# Nanobody swaps against a Nocardia 8-oxo-dGTP diphosphatase

A tyrosine set between two prolines, in a surface loop of 8-oxo-dGTP diphosphatase from Nocardia, was the most distinctive residue of this binding site. Around it lay other aromatic rings, methionines, arginines and acidic side chains.

Target sequence: MAREGTQILMINAHDEVLMYLRDDFPHIPYPNMWAIPGGMLEAGETPHDCVIREIKEEMDIALDPNRVVHAMTHERDFGIEHSYATRIELDIEAITLTEGQRLKWFTRDEAAATRLAYADNQVIEEFFEESRHLAELGEA

Starting nanobody: EVQLVESGGGLVQPGRSLTLSCAASGFTVNVFYMGWYRQAPGKQRELVAAIFDKLTHYADSVKGRFTISRDNAKNSIYLQMNSLRPEDTALYYCAAIDTFEGKSYWGQGTQVTVSS

Predicted structure:
């Protein structure tokens, strides 16, 4: 089976995207770089269930499954990457991360000006280029 | 067995160029996060350049001077180092990271020394 991963654009009322700063360990990919939260599917797991599980594990946030919307799927050299989105308000100073250094809200322009991990610059720009993506999320 | 074998290091004068090679076996280079790292004496190991899913990224200190490339047919990656400076002196490592399993593999390193 193809390797499959998920990630989620958590977007606040100001259309800012939640990013996490990856740990600065030499043995991990993209050390000390900002990335979209996510993780890899487990056996028998759907992408939708995977992204919800990963956010709960990493941030102790219980996402509303009815508000987690599929946005894009990309074929990558390593496998398949599913990108989800949800409209959410979070007090990021109150969140304890289990992985990574810290959280930050990025504007679209700030993300475009920052070298992000993986293909995250492309994912964020593709998301905002199509107005339907934000419209599908509704209001927080 | 996963193996990474670096070659191409040496002593060069400032402003010159050098090409490092890393031959991989036991996996295919196009499915892993492949990178060049370096460690100068007394410093921590740092990422120099990486290639994953056809995308490259570079440390700020080498951007515009170094180029990482991948040759899937030879199962190898390369680092073209142009306009070398004394601060580029380091032991350069090839690394492969399986992003699905989270395991990393490292070569033994190849020394690059830039001095006049």
């Amino acid at each position: 089976m193809a390797r499959e991963g998920t990630q989620i654009l958590m977007i606040n009322a100001h259309d800012e995207v939640l990013m996490y700063l990856r740990d600065d360990f030499p043995h991990i990919p993209y050390p000390n770089m900002w990335a979209i939260p996510g993780g890899m599917l487990e056996a028998g797991e759907t992408p939708h269930d995977c992204v919800i599980r990963e956010i709960k594990e990493e941030m102790d946030i219980a996402l509303d499954p009815n508000r987690v919307v599929h946005a894009m799927t990309h074929e990558r050299d390593f496998g398949i990457e599913h990108s989800y989105a949800t409209r959410i308000e979070l007090d990021i100073e109150a969140i304890t991360l289990t992985e990574g250094q810290r959280l930050k809200w990025f504007t679209r322009d700030e993300a475009a000006a920052t070298r992000l991990a993986y293909a995250d610059n492309q994912v964020i720009e593709e998301f905002f280029e199509e107005s339907r993506h934000l419209a599908e999320l509704g209001e927080a | 067995e996963v193996q990474l074998v670096e070659s191409g290091g040496g002593l060069v004068q400032p402003g010159r160029s050098l090409t490092l090679s890393c031959a991989a076996s036991g996996f295919t280079v196009n499915v892993f996060y492949m990178g060049w790292y370096r460690q100068a004496p007394g410093k921590q190991r740092e990422l120099v350049a990486a290639i994953f899913d056809k995308l490259t990224h570079y440390a700020d200190s080498v951007k515009g001077r170094f180029t990482i490339s991948r040759d899937n047919a030879k199962n190898s990656i390369y680092l073209q180092m142009n306009s070398l400076r004394p601060e580029d002196t380091a032991l350069y490592y090839c690394a492969a990271i399986d992003t699905f399993e989270g395991k990393s593999y490292w070569g033994q390193g190849t020394q690059v020394t830039v001095s006049s």

All structures and binding effects here were computed, and none was tested by experiment. Each design was built on the best one so far, the incumbent, and compared with it. Residues were numbered sequentially along each chain, without an antibody numbering scheme.

## F100E

The binder's F100, in CDR3, lay against target R3 and M40. Swapping it for glutamate was predicted to be very harmful, and no reliable binding arrangement emerged. Glutamate could in principle pair with an arginine, but this patch probably needed a broad ring to cover the methionine and the arginine's aliphatic stem.

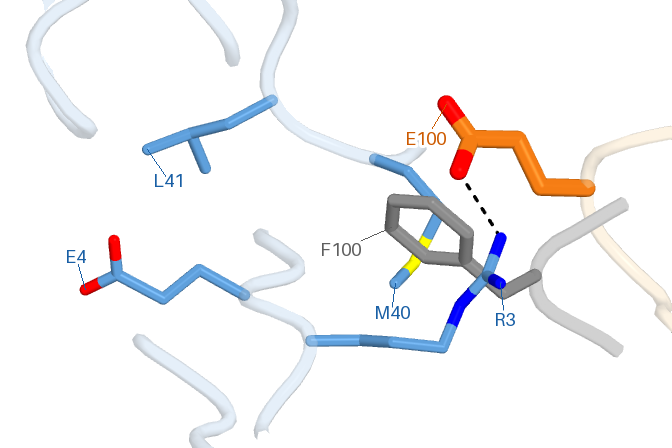
F100E near target R3, E4, M40 and L41, with the old side chain in gray, the new one in orange and target residues in blue. Here and below, any dashes link polar atoms that lie close in one sampled model; the text counts only contacts that most of the models share.

## D53H

In CDR2, the binder's D53 formed a salt bridge with target R76 and a hydrogen bond to the backbone of target D77, despite lying near that residue's negative charge. With histidine there, computed binding went down sharply. The nanobody could not be placed with confidence, perhaps because a bulkier, mostly neutral ring could not reproduce the carboxylate's interactions.

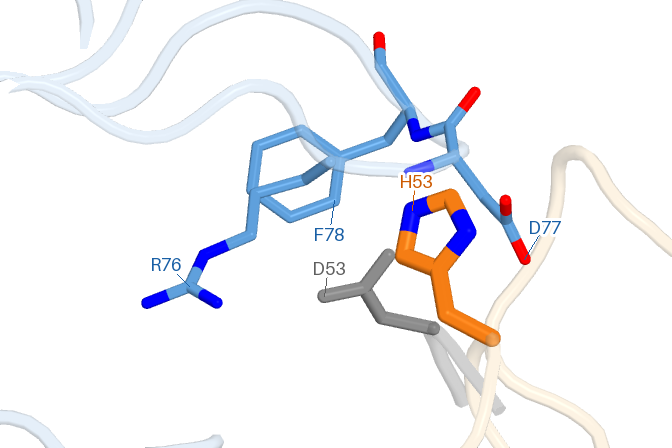
D53H laid onto the earlier design's pose, beside target R76, D77 and F78.

## F52Q and T99E

This design swapped the binder's F52 in CDR2, which rested on target Y30, F78 and Y118, and T99 in CDR3, which touched target P29. It was predicted to bind far better and became the incumbent.

Q52 stayed against target Y30 and F78 and added a hydrogen bond to Y30. E99 kept the P29 contact while forming a salt bridge with target R22 and a hydrogen bond to Y118. Elsewhere, binder L55 reached target Y118 and binder I97 reached target H27. Binder D53 and K54 lost their salt bridges to target R76 and D77, respectively, and binder H57 left target R115. The new polar pairings probably outweighed those losses, although neither swap could be credited alone.

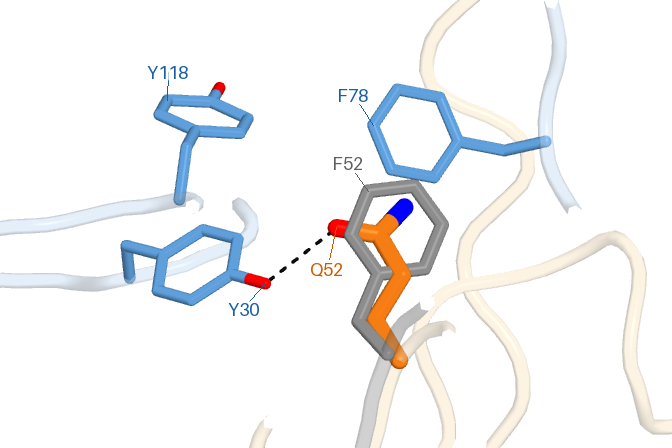
F52Q among target Y30, F78 and Y118.

## V31M

The binder's V31, in CDR1, only grazed target R3, D77 and F78. Methionine was favored by the calculation and was carried forward. M31 itself merely brushed R3 and F78, so the contacts did not explain the gain.

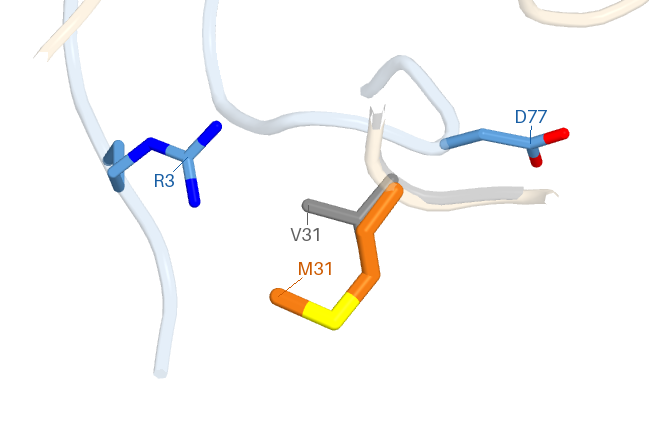
V31M with target R3 and D77.

## H57F

In the incumbent, CDR2 residue H57 sat against target Y30 and M33. Phenylalanine was predicted to impair binding, and histidine stayed. F57 kept both contacts and added target R115, but binder I97 lost target H27 and binder E99 lost a contact with target M40. The larger, nonpolar ring may have shifted the nanobody at the expense of CDR3.

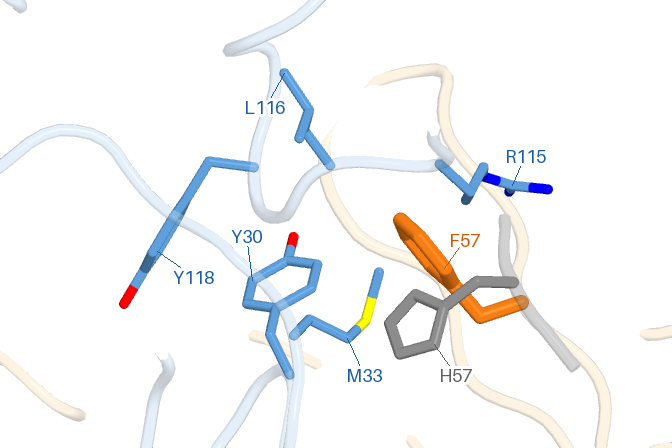
H57F with target Y30, M33, R115, L116 and Y118.

## K54G

The binder's K54, in CDR2, had no consistent partner on the target in the incumbent. Computed binding went up with glycine, and this design took over. G54 made only glancing contact with target D77. Binder H57 regained target R115, while binder L55 and E99 lost target Y118 and M40, respectively. Glycine's backbone freedom may have eased the CDR2 turn, but the contacts offered no clear reason.

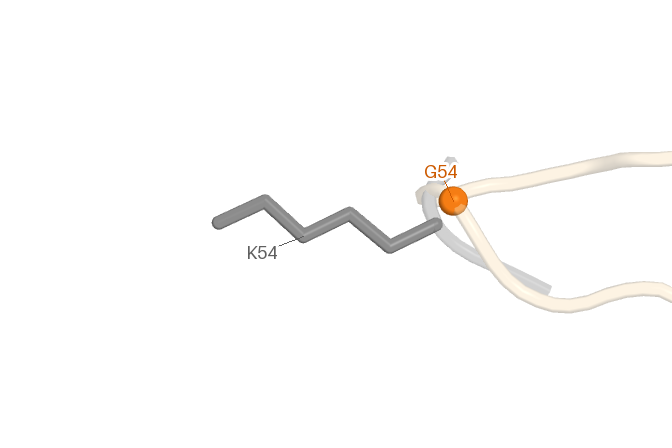
K54G, with no target residue close enough to be drawn.

## S104L

In CDR3, the binder's S104 made no lasting contact with the target. The swap to leucine was strongly disfavored by the calculation and was dropped. No dependable complex was modeled, and the serine's contacts could not account for that. A larger hydrophobic side chain might have disturbed the shape of CDR3.

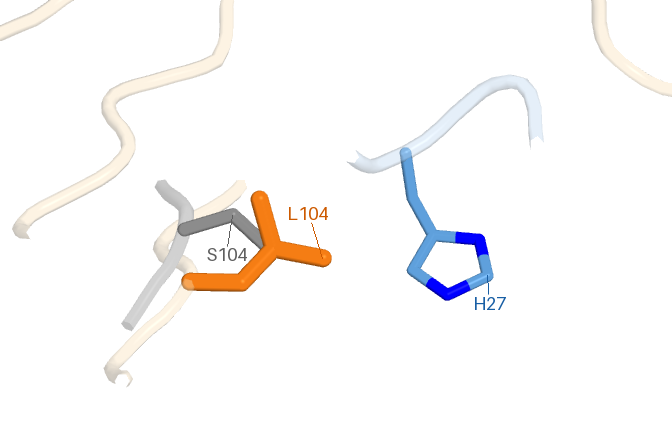
S104L near target H27.

## M31Y and D98Y

Tyrosines replaced the binder's M31, which lightly touched target F78, and D98, which formed a salt bridge from CDR3 to target R3. The design was predicted to bind far worse, leaving the incumbent in place. Its position on the target was uncertain. Loss of the charge pair, crowding by either ring, or both could have been responsible.

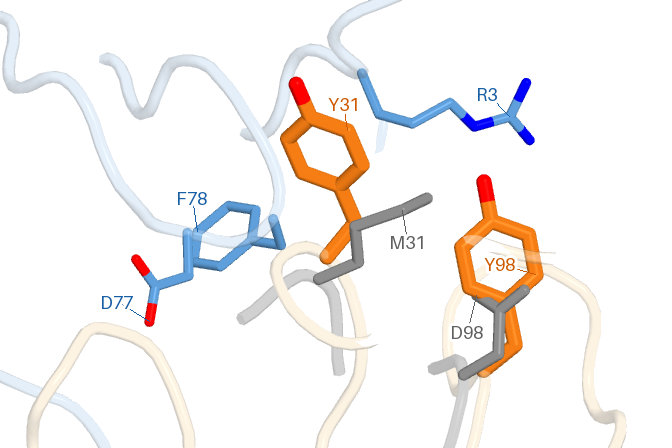
D98Y and M31Y with target R3, D77 and F78.

## H57Y

By this point the binder's H57 touched target Y30, M33 and R115. Tyrosine was predicted to be harmful and was not kept. Y57 retained only M33, and binder E99 stopped packing against target Y118. As with phenylalanine, a larger ring came with a lost CDR3 contact, suggesting that histidine's size or ring nitrogens suited this spot better.

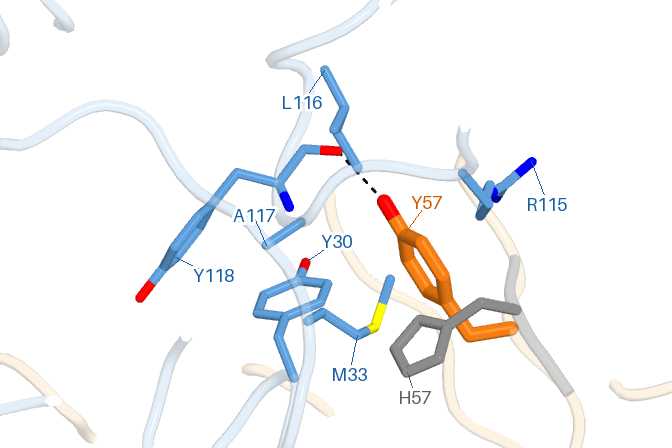
H57Y with target Y30, M33 and R115 through Y118.

## N30S

The binder's N30, in CDR1, skimmed target D77. Serine was predicted to be harmless but offered no advantage, so the incumbent stood. S30 settled against D77, and binder M31 and D53 both gained packing on target F78. These extra contacts apparently contributed little.

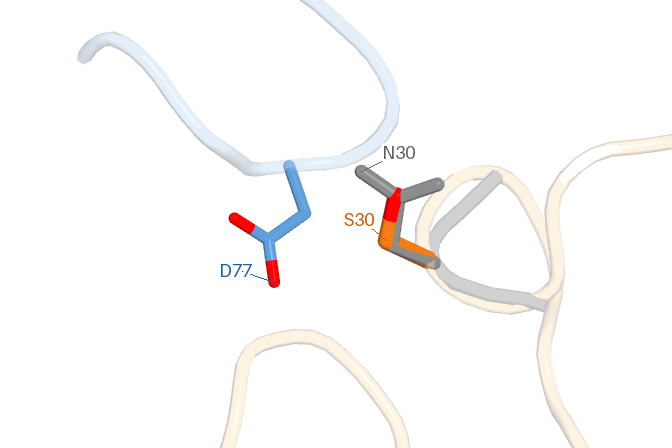
N30S beside target D77.

## I97H

The binder's I97, in CDR3, lay along target loop residues H27, I28 and P29. Histidine was predicted to impair binding severely and was set aside. No trustworthy placement was found. A flat, polar ring was probably a poor substitute for a branched hydrocarbon against the target's isoleucine and proline.

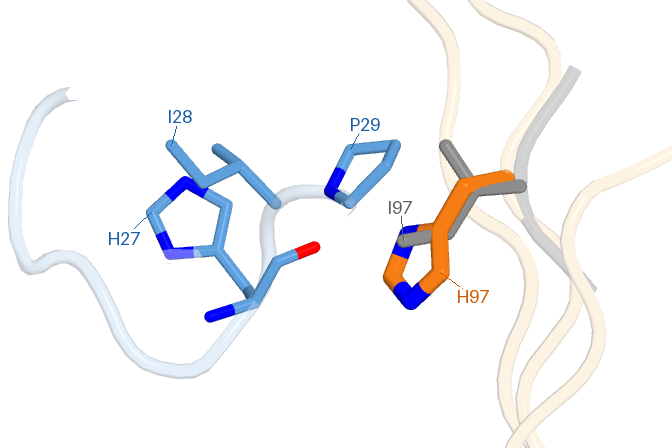
I97H with target H27, I28 and P29.

## D53Y and E99M

Two acidic binder residues were swapped together. D53 lay against target R76 and D77 and was hydrogen-bonded to the latter. E99 paired with target R22, touched P29 and Y118, and was hydrogen-bonded to Y118. Computed binding went far down, and both acids were retained.

The modeled complex was too uncertain to yield contacts. Methionine could not form a salt bridge, and tyrosine may have been too bulky at position 53, as histidine had seemed, but the two effects could not be separated.

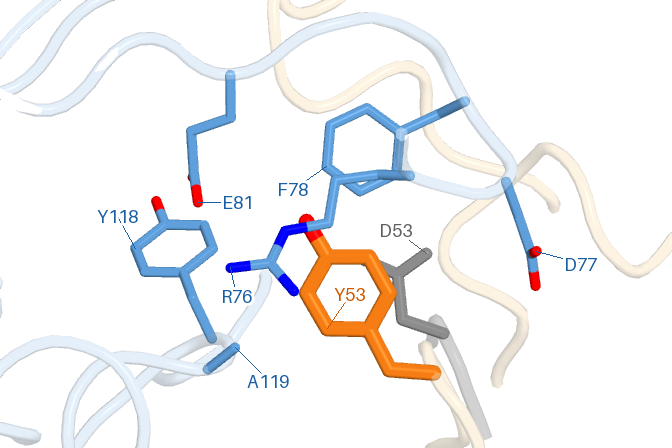
D53Y with target R76, D77, F78, E81, Y118 and A119.

## F100Y

The binder's F100 still covered target R3 and M40. Swapping it for tyrosine left computed binding about level, and the incumbent kept phenylalanine. Y100 touched the same residues. Taken with the glutamate result, this suggested that the ring did the work and an added hydroxyl was tolerated.

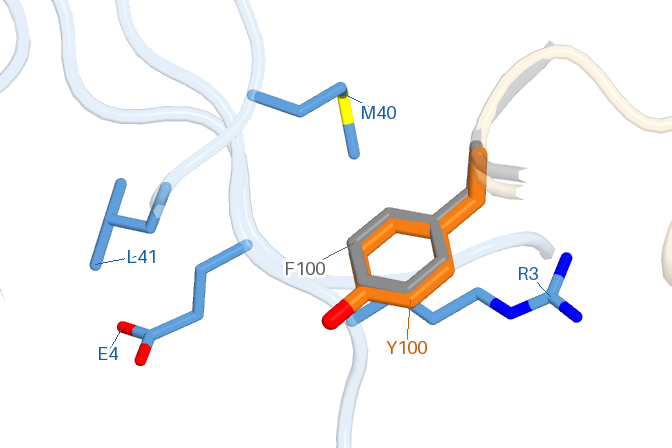
F100Y near target R3, E4, M40 and L41.

## L55F

In CDR2, the binder's L55 leaned on target A119. The phenylalanine design was predicted to bind worse and was not carried forward. F55 still met A119, but binder H57 lost target R115. The larger, stiffer side chain may have nudged the neighboring stretch of CDR2 away.

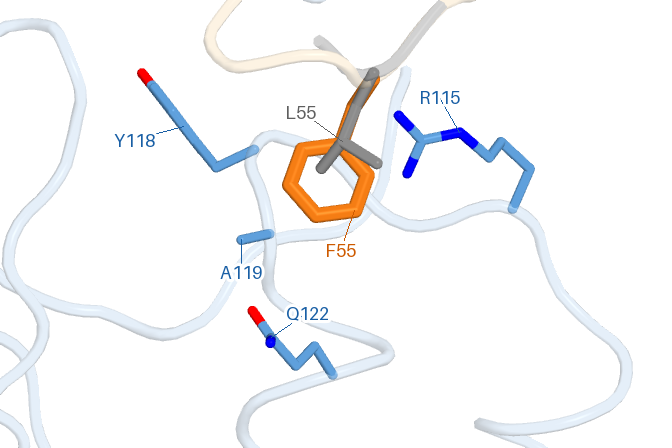
L55F with target R115, Y118, A119 and Q122.

## Y33F

The binder's Y33, in CDR1, pressed against target P29 and Y30 and formed a hydrogen bond to the Y30 backbone. Removing its hydroxyl was predicted to be very harmful, so tyrosine remained. F33 preserved the packing but lost the hydrogen bond. New bonds from binder Y37 and H57 to the backbones of target I28 and L116, respectively, did not compensate. The hydroxyl probably held the nanobody in register with the target loop.

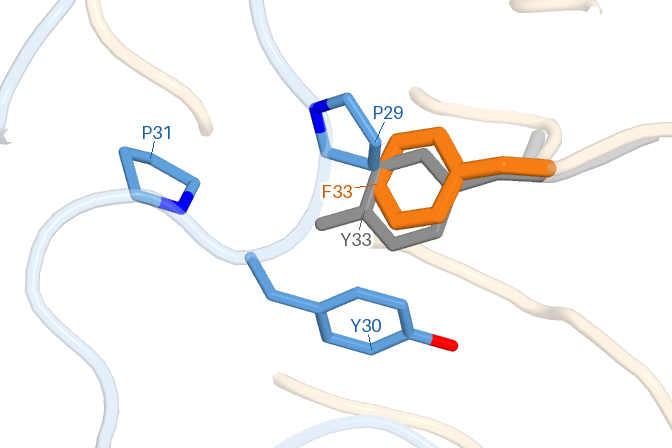
Y33F against target P29, Y30 and P31.

## V31M, F52Q, K54G and T99E combined

The best design overall carried these four swaps. It was predicted to bind far better than the start, and its interface was modeled with confidence.

Final nanobody: EVQLVESGGGLVQPGRSLTLSCAASGFTVNMFYMGWYRQAPGKQRELVAAIQDGLTHYADSVKGRFTISRDNAKNSIYLQMNSLRPEDTALYYCAAIDEFEGKSYWGQGTQVTVSS

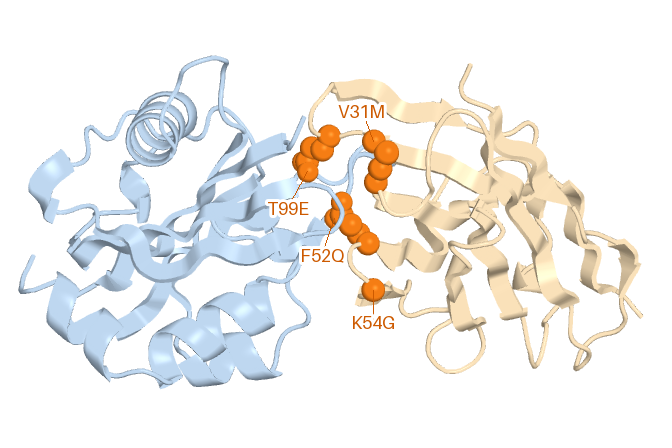
The whole final complex, with the target in pale blue, the binder in pale orange and the side chains that differ from the start as orange spheres.

## What the predictions favored against this target

At the target loop from H27 to Y30, the predictions favored nonpolar packing secured by hydrogen bonds. On the binder, that meant tyrosine with its hydroxyl at 33 and aliphatic isoleucine at 97. Glutamine at 52 and glutamate at 99, favored as a pair, supplied polar partners for target Y30, R22 and Y118. The patch at target R3 and M40 suited an aromatic ring at binder position 100, either phenylalanine or tyrosine.

Aspartate was preferred at binder position 53, beside the backbone of target D77. Binder D98, facing target R3, also appeared worth keeping, though it was never swapped alone. Histidine at 57, leucine at 55, methionine at 31 and glycine at 54 were each preferred over the alternatives tried, while position 30 accepted asparagine or serine.

The predictions argued against larger rings at binder positions 55 and 57, histidine at 53 or 97, glutamate at 100, leucine at 104, and loss of the hydroxyl at 33.